Scientist: The target is an SHSP domain-containing protein from Gammaproteobacteria.

Target sequence: MAIRNPPSWMWAEACEMIDRAERMQRQFFRFGQAVHAQARWEPPVDIVAYGADMQVTVALPGVAPEHIDVRTDSGLLLIAALRPPPMQRNMTAVHRLEIPYGRFERRIALPAGHYELMEQAYVNGCLVLRLAIR

Starting antibody Fv, with HC and LC each numbered sequentially: VH: QVQLQQSGPELVKPGVSVKISCKASGYTFTNFSLYWVKQRPGQGLEWIGWIFPLKDRTKYNEKFKGKATLTADTSSSTASMQLSSLTSEDSAVYFCARRDFDYFAYWGQGTSVTVSS VL: DIVLTQSPASLAVSLGQRATISCRASESVPPDIVPDLNWYQQKPGQPPKLLIYRASELASGIPARFSGSGSRTDFTLTINPVEADDVATYYCQQEYGTLTTFGSGTKLEIK

Modelled complex:
């Protein structure tokens, strides 16, 4: 009898279950923090290499660019942002507020090396960074 | 429309300093690094350095350390390069340029600096 | 630091013929990285103009008679056929991290 690797559908199912669990955990922490303390969010991040450069894209919907802080430190990329509650003085009712607000924090380990931040833009609700290896 | 407008020609004596400028328009000045390039008459292009205005970070070609100083004024969207202790070797056209990710898509018109006694 | 050496330093070519310009880098980029080797055309009194990026990609608005090839340390710009408007100096340029460097330049003239 030969022991075989799990089928690819089992790996796909396991990954989906882990992702689902992570989404639930993040929602739970958000709800719990809103009850007891101000929420802190980990924004989603894409990292793509172009030659020796990295493009990092961070979902920060509704964040004013002046409230975004980006730092590089010892192979880490540190992102902090603040989105105030989306209250307008002429608002008459709230029917639903699901887009995260409050503090956003993300620490990203960059691939081998030390990087210099060369470009920082905010486009279509995303922070877009270009990082060059030193 | 991205545009880099450089200051006019400079005729200066040896031993003094000169400051040339590059005014950016058509994009958010602080968001992109701006590069400086030297070209002597009949010679090739030499990278001098870059400045990232958002973080006030700079990098210099070793050949130009002590010769060139890069600064940026975010309120006027203007980058500047100061060249110190001028000699005839500093007579050149100087360009500012901005990348479109991995190539220099935007160039200033160039600033001629002539050092003569 | 990467040094880019172009050859020849000057080139005279008849109209309608092929011009070939070489650029050699002192160091290679890692083999799993797309080369960041660019080519520029510069006419007297003008800033450089992009022709080719990433070794072989034709820039917008550039005629198909310009082409680039090469990898690692050896790169080539080809102009075929050469036209009168191509009289200029050509530069290769490479980015690696926070450093950028330009090739020594190749002047193209018509015989």
């Amino acid at each position: 009898m030969a022991i075989r690797n799990p089928p690819s559908w089992m790996w796909a199912e396991a990954c989906e279950m882990i992702d689902r669990a992570e989404r639930m955990q993040r929602q739970f922490f958000r709800f719990g923090q809103a009850v007891h303390a101000q929420a802190r969010w980990e924004p989603p991040v894409d990292i793509v290499a172009y030659g020796a450069d990295m493009q990092v894209t961070v979902a920060l919907p509704g964040v004013a660019p002046e409230h975004i802080d980006v730092r590089t430190d010892s192979g880490l990329l540190l992102i902090a942002a603040l989105r105030p509650p989306p209250m307008q003085r002429n608002m008459t009712a709230v029917h639903r507020l699901e887009i995260p607000y409050g503090r956003f924090e993300r620490r990203i380990a960059l691939p081998a090396g030390h990087y210099e931040l060369m470009e920082q833009a905010y486009v279509n609700g995303c922070l877009v960074l270009r990082l060059a290896i030193r | 429309q991205v545009q880099l407008q450089q200051s006019g020609p400079e005729l200066v004596k040896p031993g003094v300093s000169v400051k040339i400028s590059c005014k950016a328009s058509g994009y958010t000045f602080t968001n992109f690094s701006l590069y400086w390039v030297k070209q002597r008459p009949g010679q090739g292009l030499e990278w001098i350095g870059w400045i990232f205005p958002l973080k006030d970070r700079t990098k210099y070609n070793e050949k130009f350390k002590g010769k060139a100083t890069l600064t940026a004024d975010t309120s006027s969207s203007t980058a500047s390069m100061q060249l110190s202790s001028l000699t005839s070797e500093d007579s050149a056209v100087y360009f500012c340029a901005r990348r479109d990710f991995d190539y220099f898509a935007y160039w200033g018109q160039g600033t001629s600096v002539t050092v003569s006694s | 630091d990467i040094v880019l050496t172009q050859s020849p330093a000057s080139l005279a070519v008849s109209l309608g013929q092929r011009a070939t310009i070489s650029c050699r880098a002192s160091e290679s980029v890692p083999p799993d990285i797309v080369p960041d080797l660019n080519w520029y055309q510069q006419k007297p009194g003008q800033p450089p103009k992009l022709l080719i990026y990433r070794a072989s990609e034709l820039a917008s608005g550039i005629p198909a008679r310009f082409s680039g090839s090469g990898s690692r340390t050896d790169f080539t710009l080809t102009i075929n056929p050469v036209e009168a408007d191509d009289v200029a100096t050509y530069y290769c340029q490479q980015e690696y991290g926070t450093l950028t460097t330009f090739g020594s330049g190749t002047k193209l003239e018509i015989k």

Colleague: All structures and outcomes here are computed predictions, with no measured affinities behind them.

Scientist: What happens in the first step, HC F32L?

Colleague: Predicted affinity decreases sharply. Phe32, in CDR-H1, rests against target Glu119, and with leucine no reliable binding pose emerges. The broad aromatic ring may provide support that leucine cannot. The starting sequence remains the working design.

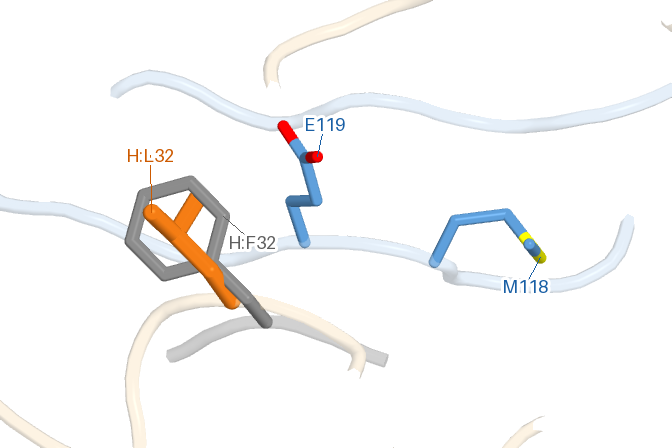
HC F32L near target Met118 and Glu119, with the old side chain gray, the new one orange and target residues blue. Throughout, dashed lines are the polar contacts of just the one model drawn; some don't hold up in repeat predictions, and the text doesn't count them.

Scientist: And next door, HC S33T?

Colleague: Predicted affinity increases. Threonine keeps both of serine's hydrogen bonds to the backbone of target Met118 and now also packs against that residue, plausibly through its extra methyl group. HC Phe101 gains contact with target Val128 too. Thr33 joins the working design.

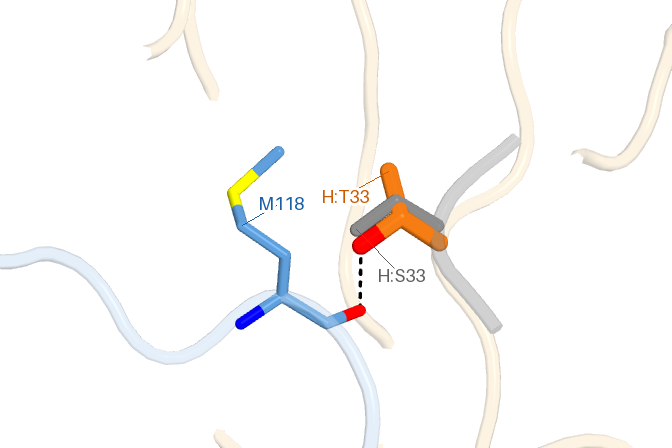
HC S33T beside target Met118.

Scientist: What about LC I33L?

Colleague: Predicted affinity is essentially unchanged. This CDR-L1 isoleucine only grazes target Gly51 and Ala52, and leucine makes no lasting contact. LC Tyr96 loses its packing on target Ala52, while LC Asp36 no longer sits near the like-charged target Asp53, so small effects may cancel. Ile33 stays.

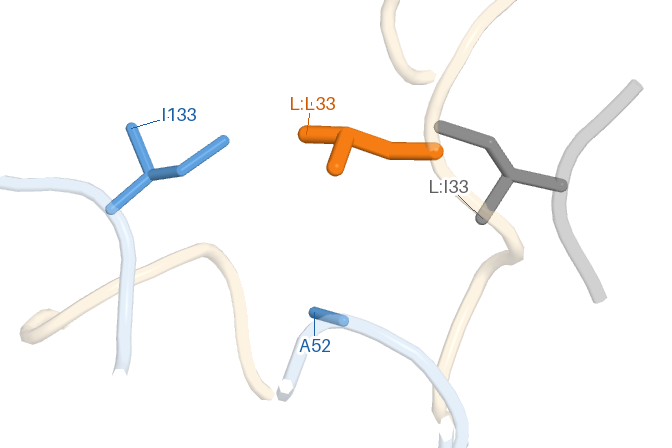
LC I33L near target Ala52 and Ile133, with the old binder overlaid on the new pose.

Scientist: How does HC K55R fare?

Colleague: There is no real shift in predicted affinity. Both basic residues hydrogen-bond from CDR-H2 to the backbone of target Val70, though arginine lacks lysine's packing against target Leu117. That packing appears to matter little, and Lys55 is retained.

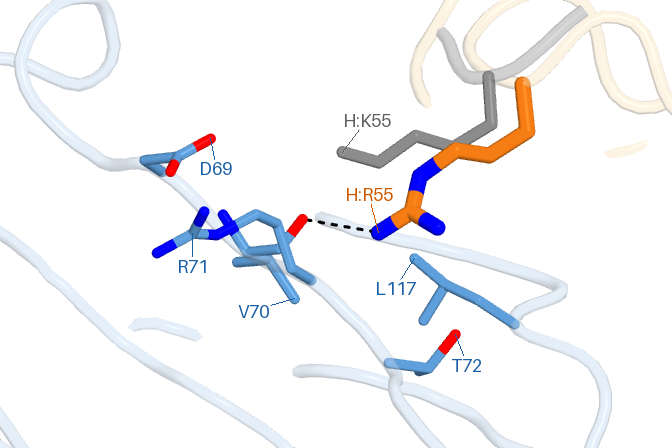
HC K55R with target Asp69, Val70, Arg71, Thr72 and Leu117.

Scientist: Suppose two mutations come together, HC F32G + HC R99Y.

Colleague: Predicted affinity decreases, so neither is kept. Glycine only brushes target Met118 and Glu119. In CDR-H3, Arg99 has a salt bridge to target Asp53 and packs on target Arg130 despite their shared charge, whereas tyrosine merely skims Glu119. HC Asn31 also trades a hydrogen bond to target Gln120 for contact with Ala121. Losing either the ring or the salt bridge could explain the decline.

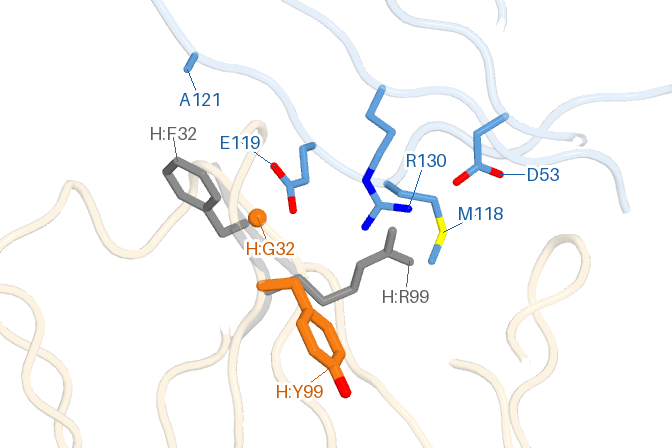
HC F32G + HC R99Y among target Asp53, Met118, Glu119, Ala121 and Arg130.

Scientist: And HC N31D + LC V34E?

Colleague: This pair increases predicted affinity and enters the working design. Asp31 keeps the backbone-to-backbone hydrogen bond with target Gln120, gives up asparagine's additional bond there, and extends its packing to target Ala121. LC Glu34, like valine, hardly reaches target Gly51. Elsewhere, HC Phe101 leaves target Val128, and LC Asp36 is no longer close to target Asp53. Relief of that repulsion might help, but neither mutation can be credited alone.

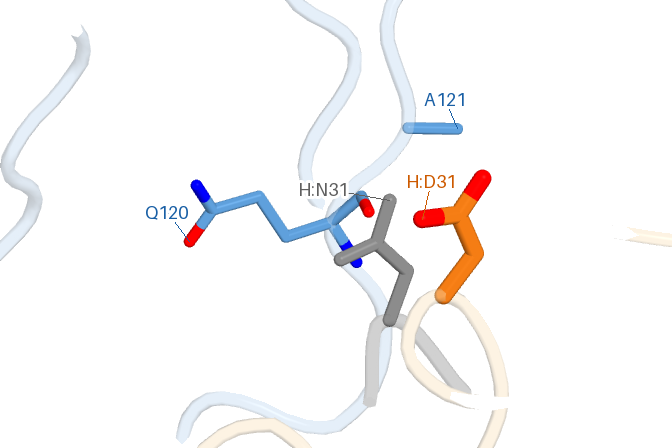
HC N31D beside target Gln120 and Ala121.

Scientist: What if that side chain grows longer, with HC D31E?

Colleague: Predicted affinity holds about level. Glutamate makes the same backbone bond to target Gln120 and the same packing on Gln120 and Ala121, suggesting that either acid fits. A new salt bridge between HC Lys55 and target Asp69 brings no evident benefit. Asp31 remains.

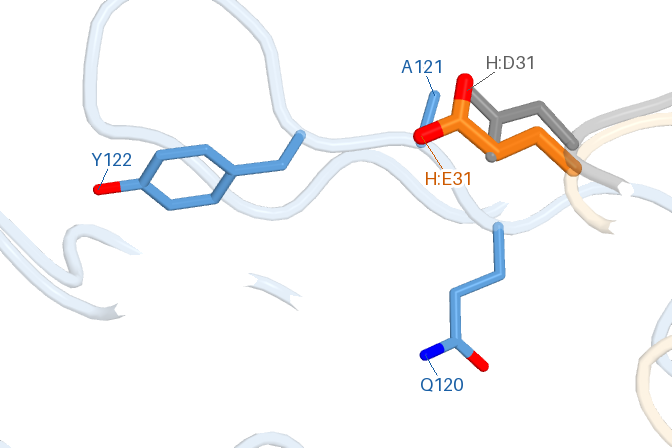
HC D31E alongside target Gln120, Ala121 and Tyr122.

Scientist: Where does HC D102T lead?

Colleague: To an increase in predicted affinity, and it is carried forward. Neither residue at this CDR-H3 position touches the target consistently, but neighbouring HC Phe101 gains packing against target Ala121 and Val128. The effect is probably indirect, with threonine letting the loop settle that ring against nonpolar side chains.

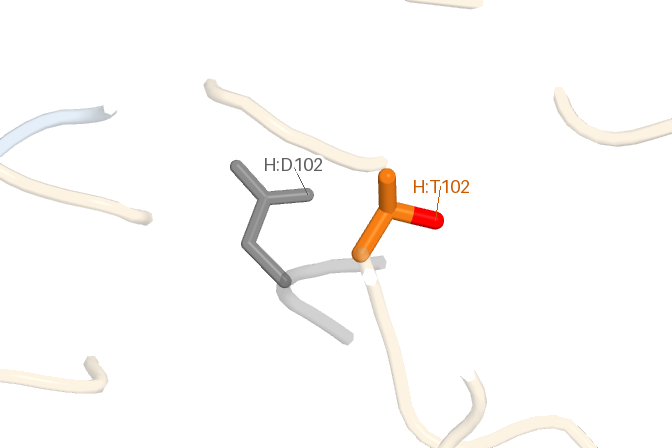
HC D102T, with no target residue close enough to draw.

Scientist: How about HC D31N + HC Y35W?

Colleague: A large decrease in predicted affinity follows. Asn31 recovers its extra bond to target Gln120 but loses Ala121. Tyr35, in CDR-H1, hydrogen-bonds to target Arg130, while the bulkier tryptophan packs on target Met118 instead. HC Thr33 loses a bond to the Met118 backbone, and HC Arg99 parts from Arg130. Since earlier designs accommodate Asn31, tryptophan is the likelier cause, though it is not tested alone. Both are dropped.

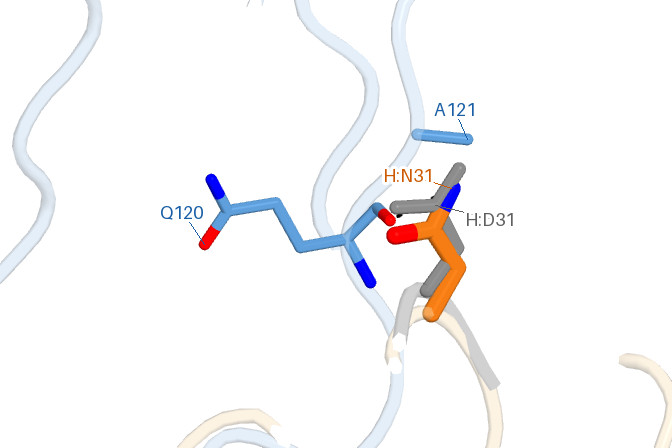
HC D31N next to target Gln120 and Ala121.

Scientist: What comes of HC L54R + LC L37I?

Colleague: Predicted affinity increases, and the working design takes both. Arg54, in CDR-H2, packs on target Gln120 as leucine does, and LC position 37 has no persistent target contact either way. HC Thr33 gains a hydrogen bond to target Glu119, while HC Lys55 loses its packing on target Leu117. The new bond may contribute, but the contacts do not reveal which mutation is responsible.

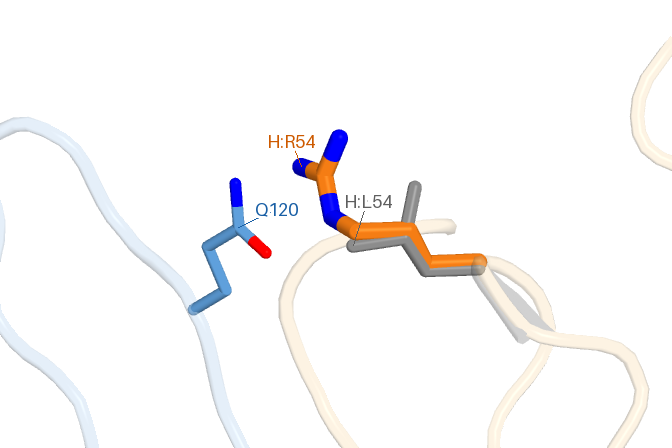
HC L54R beside target Gln120.

Scientist: And HC F52R + HC R99Q?

Colleague: Predicted affinity decreases steeply, with no dependable pose, and the pair is discarded. Phe52 in CDR-H2 lies across target Leu117, Met118 and Glu119, a partly nonpolar stretch that may suit a ring better than a charge. Replacing Arg99 also removes a side chain that packs on target Arg130, so the blame cannot be divided.

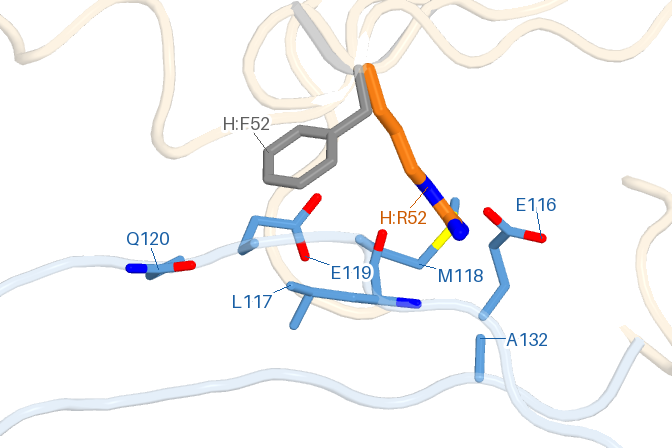
HC F52R overlaid on the earlier design's pose, near target residues including Leu117, Met118 and Glu119.

Scientist: What does going back to serine, HC T33S, do?

Colleague: It decreases predicted affinity. Serine preserves the bonds to target Met118 but loses both of threonine's bonds to target Glu119, and HC Phe101 slips off target Leu129. Both residues have a hydroxyl, so threonine's methyl branch may help position it. Thr33 stays.

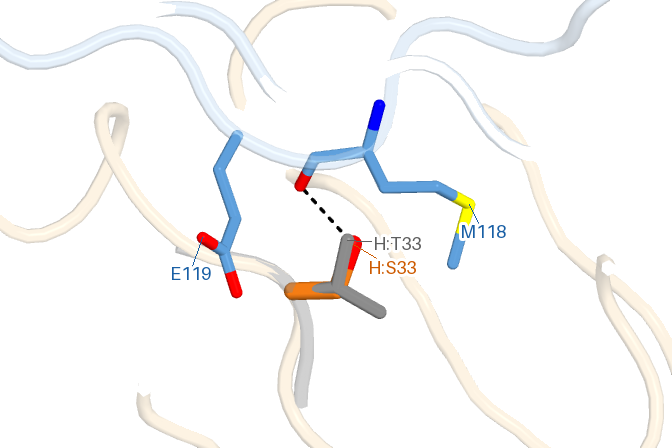
HC T33S with target Met118 and Glu119.

Scientist: What about HC D31W + HC F32S?

Colleague: Predicted affinity decreases greatly, and neither is adopted. Trp31 keeps the backbone bond to target Gln120 and spreads its packing to target Pro65 and Tyr122, while HC Arg54 and Arg57 gain hydrogen bonds. But Ser32 scarcely touches the target, and HC Thr33 and Phe52 both lose hold of target Glu119. This fits a need for Phe32, although tryptophan could share the blame.

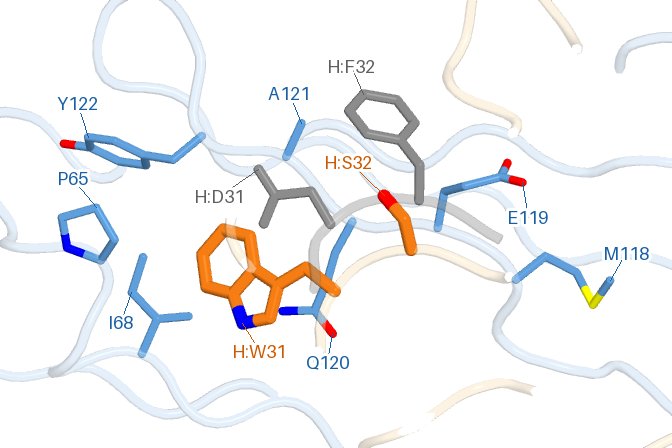
HC D31W + HC F32S near target residues including Pro65, Met118, Glu119, Gln120 and Tyr122.

Scientist: And HC T33L?

Colleague: The decrease in predicted affinity is large, and no convincing pose is found. Leucine is bigger and has no hydroxyl, so it probably crowds the site where threonine bonds to target Met118 and Glu119. The working design keeps Thr33.

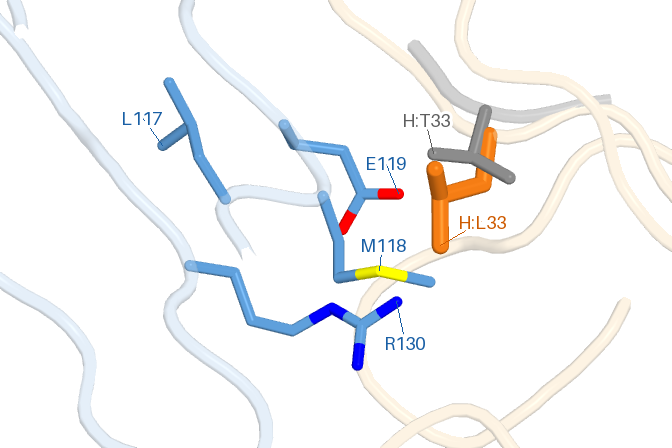
HC T33L overlaid on the earlier design's pose, near target Leu117, Met118, Glu119 and Arg130.

Scientist: Which design comes out best overall?

Colleague: The one carrying HC N31D + S33T + L54R + D102T and LC V34E + L37I. Its predicted affinity is far above the start's, and its interface is modelled with confidence.

Final sequence: VH: QVQLQQSGPELVKPGVSVKISCKASGYTFTDFTLYWVKQRPGQGLEWIGWIFPRKDRTKYNEKFKGKATLTADTSSSTASMQLSSLTSEDSAVYFCARRDFTYFAYWGQGTSVTVSS VL: DIVLTQSPASLAVSLGQRATISCRASESVPPDIEPDINWYQQKPGQPPKLLIYRASELASGIPARFSGSGSRTDFTLTINPVEADDVATYYCQQEYGTLTTFGSGTKLEIK

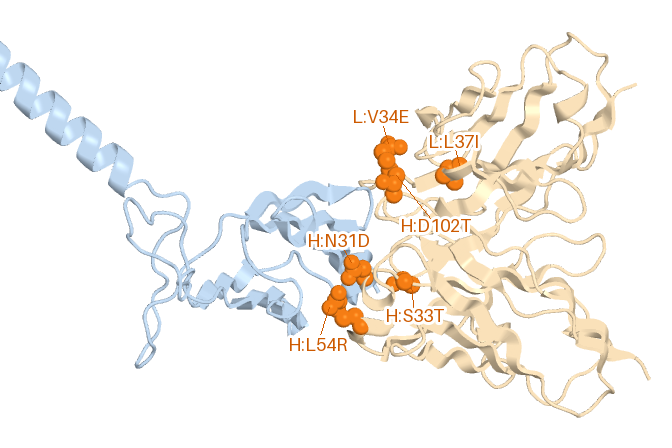
The final complex, with the target pale blue, the binder pale orange and side chains that differ from the start as orange spheres.

Scientist: So what does this target want from a binder?

Colleague: The predictions favor a close fit along the target strand from Glu116 to Ala121. HC positions 31 and 33 pair with its backbone, with either acid serving at 31 and threonine preferred at 33. Aromatic HC Phe32, Trp50 and Phe52 pack along it, and HC Arg57 forms a salt bridge with target Glu116. HC Phe101 reaches target Val128 through Arg130, apparently helped by threonine at HC 102. LC Thr98 adds a backbone bond to target Ile133, though it and several of these contacts go untested.

Conservative swaps at HC 55 and LC 33 make little difference. The predictions argue against replacing HC Phe32 or putting serine or leucine at HC 33. Less certainly, since those mutations come in pairs, they also discourage enlarging HC Tyr35 or giving up HC Phe52 or Arg99.